# Side-chain variants of a minibinder against a bacterial cupin

The site on this bacterial cupin mixes acidic and basic side chains with nonpolar patches, spread over strands and loops. A binder has to cover the nonpolar surface while accommodating charged groups that would otherwise be well solvated. All structures and binding outcomes here were computed predictions, not measurements.

Target sequence: MIHRAKDLKCEIREKMRGGNGKVKIEHFWEAGKDLKAKTRLCAKLTLEPGDSIGFHTHDNEEEVYIITRGEAEAEDNGKTEKLFPGDTILTGGGAGHSIKSVGKEPLEVIAVIHCYQ

Starting 85-residue minibinder: NLAALYAKNPGALTPADKADITRLQKRLNRMYQRDARPYIRQLRRIDRQLARTSSRRTRAALLREYRRVFGRVLEVRAKYGFDYP

The binder met the target with three helices, a loop after helix 1 and its C-terminal tail. All mutations were in the binder, and each candidate was built on the running best, initially the starting design.

## p.Asp47Thr + p.Tyr66Phe

Asp47 in helix 2 formed a salt bridge with target Lys38, and Tyr66 in helix 3 lay against target Lys36 and Lys38. Relative to the running best, the pair was predicted to be neutral for binding and was not kept. Phe66 retained both contacts, while Thr47 had no steady partner, suggesting that neither the hydroxyl nor the bridge was essential here.

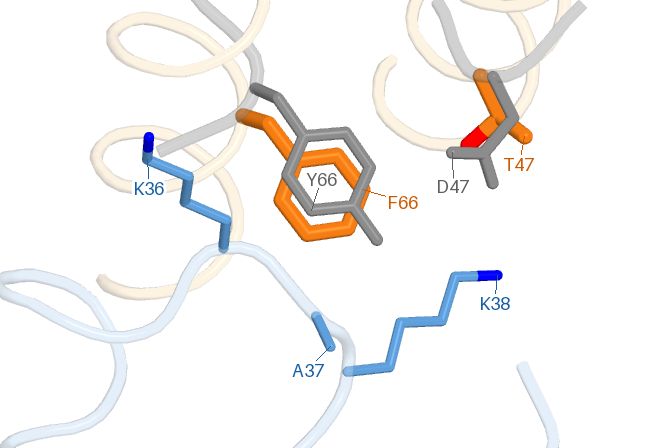
Binder p.Asp47Thr + p.Tyr66Phe, with old side chains in gray, new ones in orange, and target Lys36, Ala37 and Lys38 in blue. The close-ups each come from a single predicted structure, whose polar contacts are dashed; the description keeps to bonds found in a majority of the models.

## p.Tyr66Ser

This mutation removed the ring resting on target Lys36 and Lys38. Engineered into the running best, it greatly tightened predicted binding and was carried forward. Ser66 only grazed target Lys36, but binder Leu43 now met target Lys38, and binder Arg67 settled against target Leu35 and Lys36. The ring had probably kept its neighbors from fitting this loop closely.

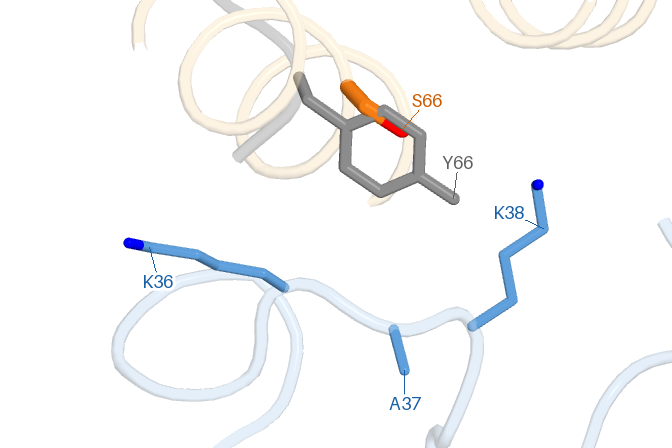
Binder p.Tyr66Ser beside target Lys36, Ala37 and Lys38.

## p.Phe82Leu

Phe82 in the tail hydrogen-bonded through its backbone to target Arg40. Swapping in leucine gave a stronger predicted binder, which became the running best. Leu82 itself hardly reached Arg40. Elsewhere, binder Asn29 and Tyr84 gained hydrogen bonds to target Asp59 and the Thr57 backbone, respectively, although some tail packing was lost. The benefit may have been indirect, arising as the tail resettled.

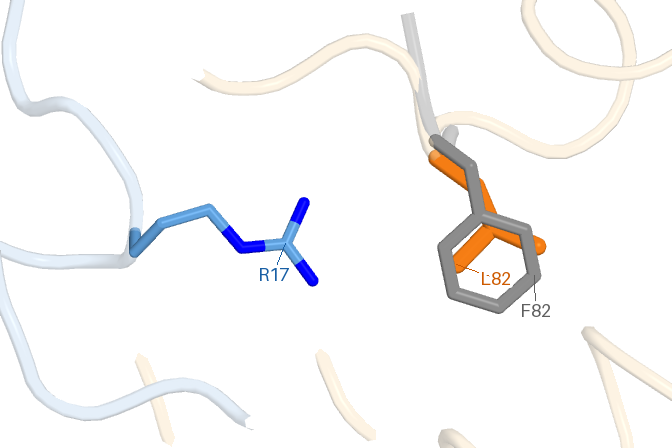
Binder p.Phe82Leu near target Arg17.

## p.Ile40Phe + p.Arg64Asp + p.Arg67Ala

Ile40 in helix 2 brushed target Gln117. In helix 3, Arg64 had no steady partner, while Arg67 lay along target Gly32 to Lys36, hydrogen-bonding to the backbone but close to the lysine's positive charge. The combination was predicted to benefit binding and was kept.

Phe40 packed against target Gln117, Asp64 formed a salt bridge with target Lys36, and Ala67 only skimmed the loop. Better charge matching plausibly outweighed the lost hydrogen bonds, though no mutation was isolated.

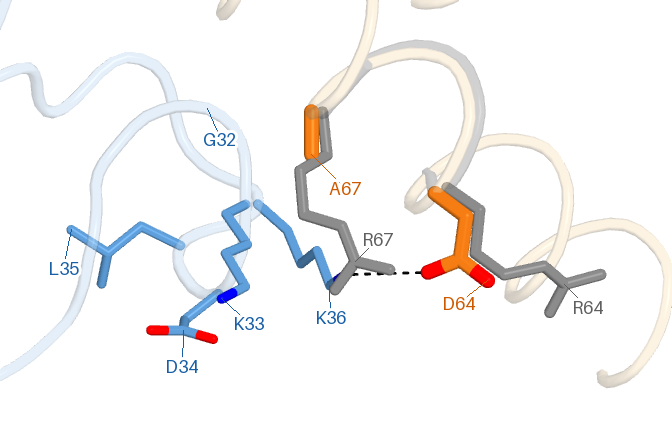
Binder p.Arg64Asp + p.Arg67Ala along the target loop from Gly32 to Lys36.

## p.Ile21Phe + p.Phe40Leu + p.Ser66Asp

Ile21 in helix 2 rested on target Phe55, binder Phe40 met target Gln117, and binder Ser66 grazed target Lys36. Together, the mutations greatly loosened predicted binding and were dropped. Phe21 and Leu40 had no steady contacts. Asp66 bridged to target Lys38, but binder Leu63 and Phe70 lost contact with target Lys36 and Thr39, respectively. One new charge pair apparently could not offset packing lost in several places.

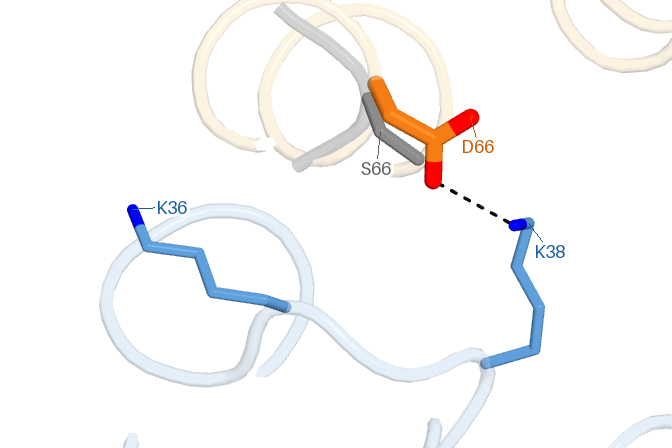
Binder p.Ser66Asp with target Lys36 and Lys38.

## p.Tyr84Gly

In the running best, the tail's Tyr84 touched target Arg17, His56 and His58 and hydrogen-bonded to Arg40 and the Thr57 backbone. Swapping in glycine left an about equally good predicted binder, so tyrosine stayed. Gly84 made backbone hydrogen bonds to target Arg17 and Arg40, while binder Pro85 gained contacts with target Arg17, Leu41 and His56. A more flexible tail may have compensated for the missing ring.

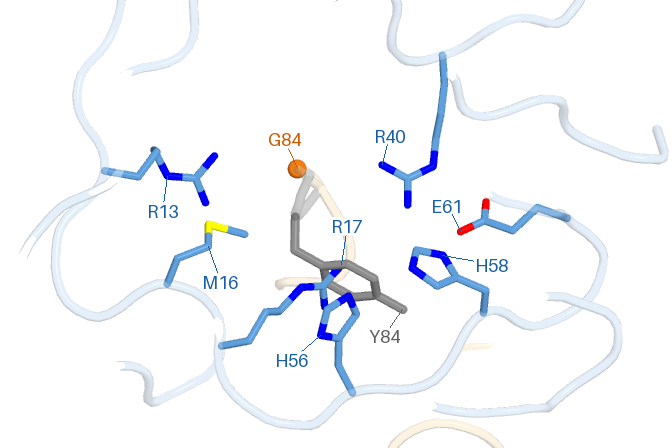
Binder p.Tyr84Gly among target Arg17, Arg40, His56 and His58.

## p.Asp47Phe + p.Asp64Ala

Binder Asp47 and Asp64 formed salt bridges with target Lys38 and Lys36, respectively. Replacing both was predicted to be detrimental, and the running best stood. Phe47 lay against Lys38, while Ala64 had no lasting contact. Leaving both lysines without their acidic partners was the likely cost. The earlier tolerance of Thr47 hinted that Asp64 mattered more, but that was in a different background.

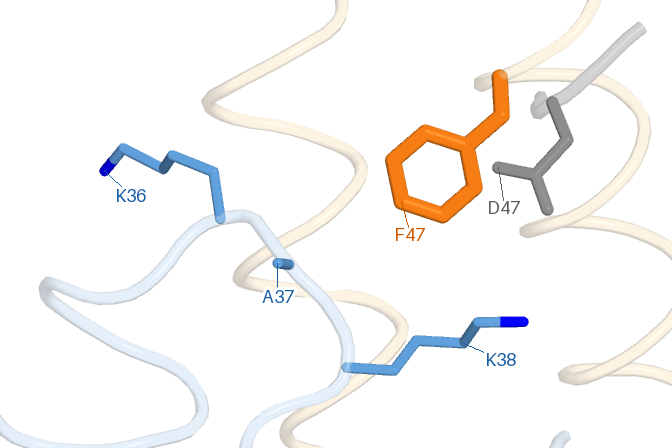
Binder p.Asp47Phe beside target Lys36, Ala37 and Lys38.

## p.Leu2Met + p.Asn29Glu + p.Tyr84Phe

Leu2 in helix 1 brushed target Arg17, Asn29 in helix 2 hydrogen-bonded to target Asp59, and binder Tyr84 bonded to the target's Thr57 backbone. The three mutations roughly preserved modelled binding and were not adopted.

Met2 remained peripheral, and Phe84 kept the ring's packing without the Thr57 bond. Glu29 put a negative charge near target Asp59 but hydrogen-bonded to target Asn60, effects that may have cancelled.

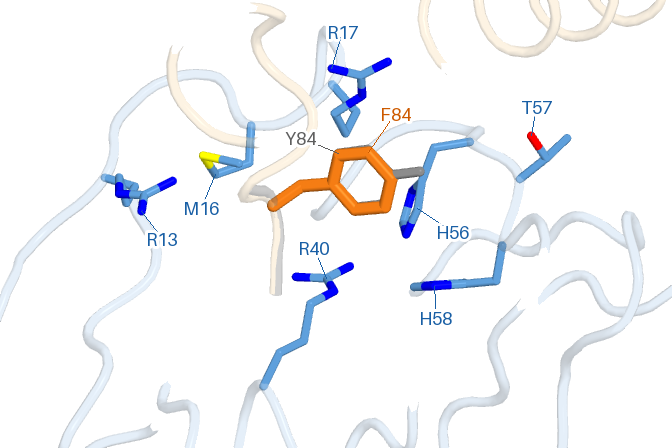
Binder p.Tyr84Phe with target Arg17, Arg40, His56, Thr57 and His58.

## p.Arg27Gly

Arg27 in helix 2 made no persistent contact with the target. Swapping in glycine left predicted binding about as good, and the running best was unchanged. Gly27 made no contact either, so the position probably lay outside the interface. Glycine generally destabilizes helices, but no such cost showed in this comparison.

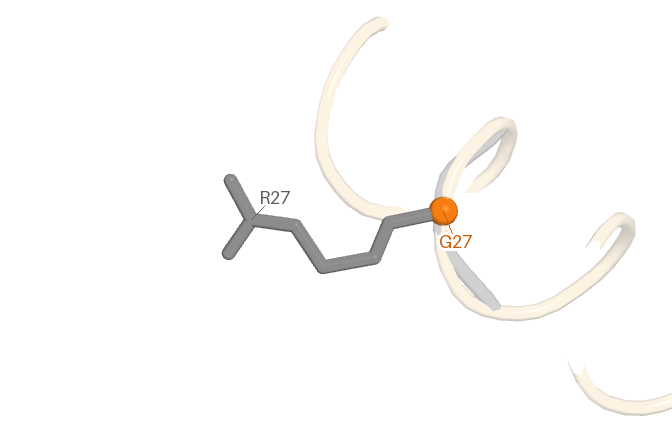
Binder p.Arg27Gly, with no target residue near enough to draw.

## p.Arg77Trp

Arg77 in helix 3 formed a salt bridge with target Glu61 while lying against the like-charged target Arg40. Tryptophan was predicted to harm binding and was set aside. Trp77 touched both residues but could not form the bridge. Either the lost charge pair or a bulky ring in polar surroundings could have been responsible.

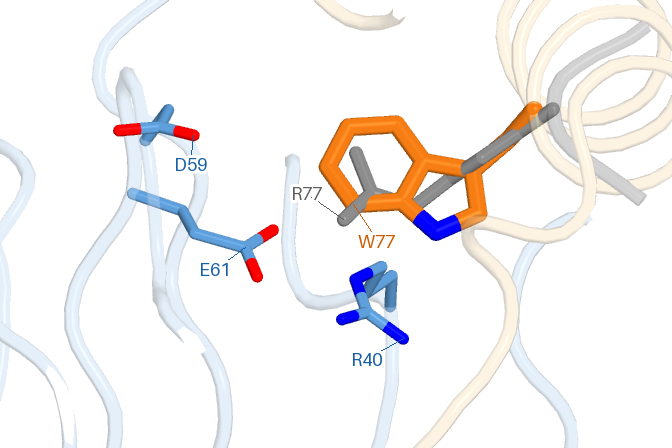
Binder p.Arg77Trp near target Arg40, Asp59 and Glu61.

## p.Gly11Asp + p.Tyr84Gly

Gly11, in the loop after helix 1, had no steady partner, and binder Tyr84 still lay against target Arg17, His56 and His58. Engineered into the running best, the pair tightened predicted binding and was carried forward.

Asp11 formed a salt bridge with target Lys100, and binder Pro10 reached target Asn20. Gly84 kept the backbone bond to target Arg40, while binder Pro85 gained contacts with target Arg17 and Leu41. Since p.Tyr84Gly alone had been neutral, Asp11 probably supplied the gain.

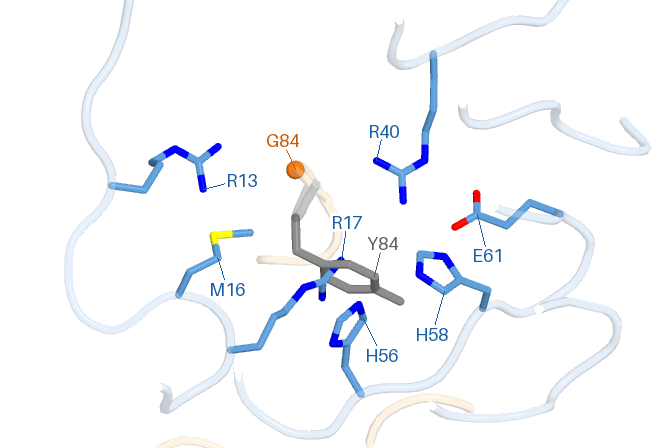
Binder p.Tyr84Gly with target Arg13, Arg17, Arg40, His56 and His58.

## p.Ile21Tyr + p.Asn29Gln

Along helix 2, Ile21 sat against target Phe55 and Asn29 hydrogen-bonded to target Asp59. Swapping in the larger residues gave a weaker predicted binder, which was not kept. Both still touched their partners, but Gln29 lacked the hydrogen bond. Its extra methylene may have misplaced the amide, or the ring at position 21 may have fitted less well; the pair did not separate these explanations.

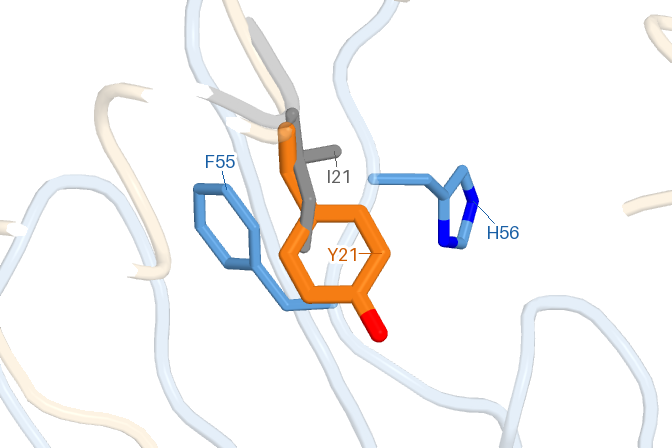
Binder p.Ile21Tyr beside target Phe55 and His56.

## p.Arg44Glu

Arg44 in helix 2 made only glancing contact with target Gln117. The charge reversal was predicted to be neutral for binding and was not retained. Glu44 had no steady partner, suggesting that charge mattered little at this edge of the interface.

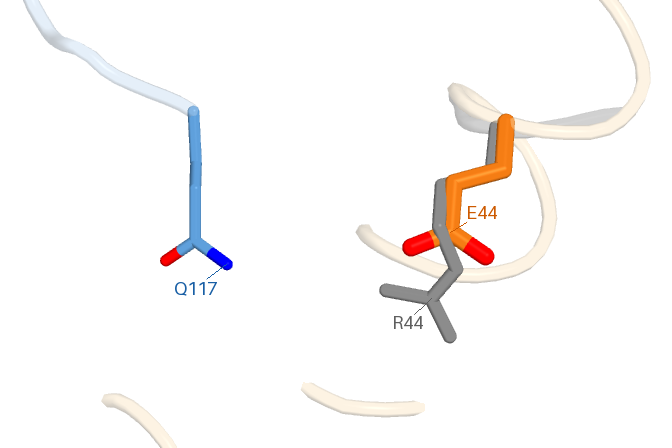
Binder p.Arg44Glu near target Gln117.

## p.Arg77Ala

Binder Arg77 still paired with target Glu61 and lay beside target Arg40. Truncating it to alanine preserved computed binding, and the running best stood. Ala77 made no steady contact, so the salt bridge appeared dispensable, perhaps because repulsion from Arg40 disappeared with it. This made bulk the likelier explanation for the tryptophan result.

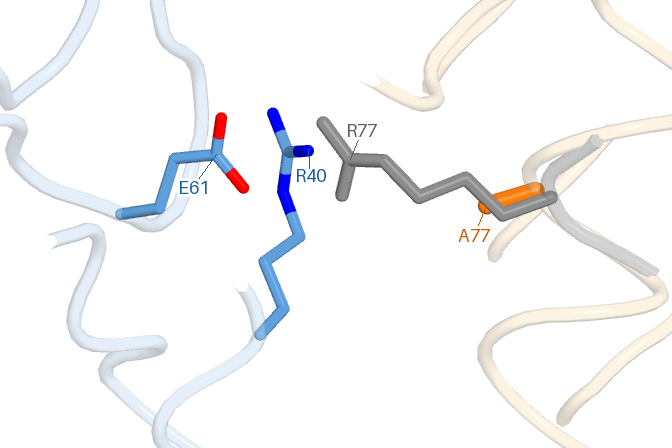
Binder p.Arg77Ala with target Arg40 and Glu61.

## p.Phe70Asp

Phe70 in helix 3 nestled against target Lys38, Thr39, Arg40 and Cys115. Swapping in aspartate left a weaker predicted binder, and phenylalanine stayed. Asp70 only skimmed target Gly32 and Ala37, and binder Leu43 lost its contact with target Lys38. Despite the nearby positive charges, this spot seemed to need a broad nonpolar face, which can pack against the carbon chains of lysine and arginine.

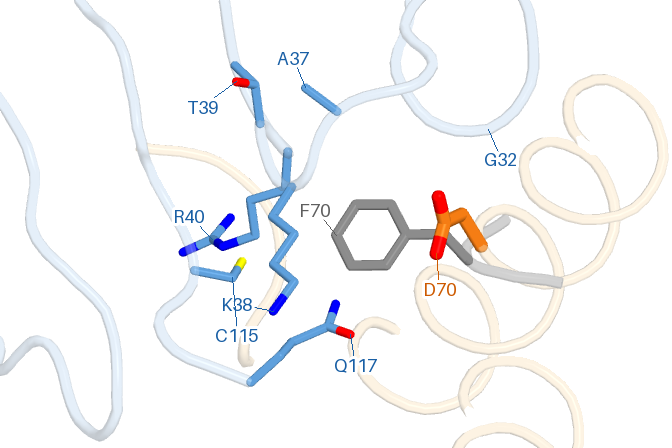
Binder p.Phe70Asp among target Gly32, Ala37, Lys38, Thr39, Arg40 and Cys115.

## p.Asp11Leu + p.Gly71Gln

Binder Asp11 bridged to target Lys100, and Gly71 in helix 3 lightly touched target Gly32. The pair was predicted to be detrimental and was dropped. Gln71 packed against Gly32, but Leu11 scarcely reached Lys100, and binder Pro10 came away from target Gly19 and Asn20. This fitted a role for Asp11 in anchoring its loop, although a cost from Gln71 could not be excluded.

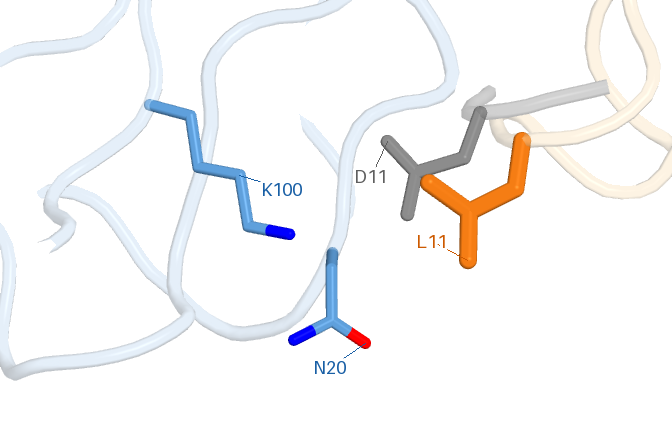
Binder p.Asp11Leu near target Asn20 and Lys100.

## The resulting design and the target's preferences

The overall best carried p.Gly11Asp + p.Ile40Phe + p.Arg64Asp + p.Tyr66Ser + p.Arg67Ala + p.Phe82Leu + p.Tyr84Gly. Its predicted binding ranked far above that of the start, and its interface was modelled with confidence.

Final sequence: NLAALYAKNPDALTPADKADITRLQKRLNRMYQRDARPYFRQLRRIDRQLARTSSRRTRAALLDESARVFGRVLEVRAKYGLDGP

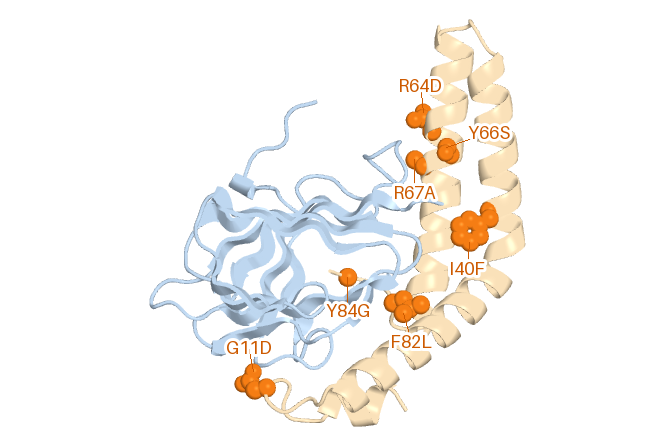
The final complex, with the target in pale blue, the binder in pale orange, and side chains that differ from the start as orange spheres.

The predictions favored a nonpolar ring at binder position 70, flanked by Leu43, Leu63 and Leu74, with acids placed to reach the target's lysines: Asp11 for Lys100, Asp64 for Lys36 and, less certainly, Asp47 for Lys38. They also favored a small, uncharged serine at binder position 66 and leucine at 82, while Phe40 and Ala67 were supported only in combination with other mutations.

On helix 2, the better models kept aliphatic Ile21 against target Phe55 and the short amide of Asn29 beside target Asp59. The tail held on through backbone hydrogen bonds, Pro85 packing and a salt bridge from Asp83 to target Arg13, and needed no ring at 84. Binder positions 27 and 44 tolerated the changes tried.

The predictions argued against an acid at binder position 70, aromatic bulk at 66, 77 and possibly 21, and removing the acids at 47 and 64 together. Salt bridges appeared most useful when they left the surrounding packing intact.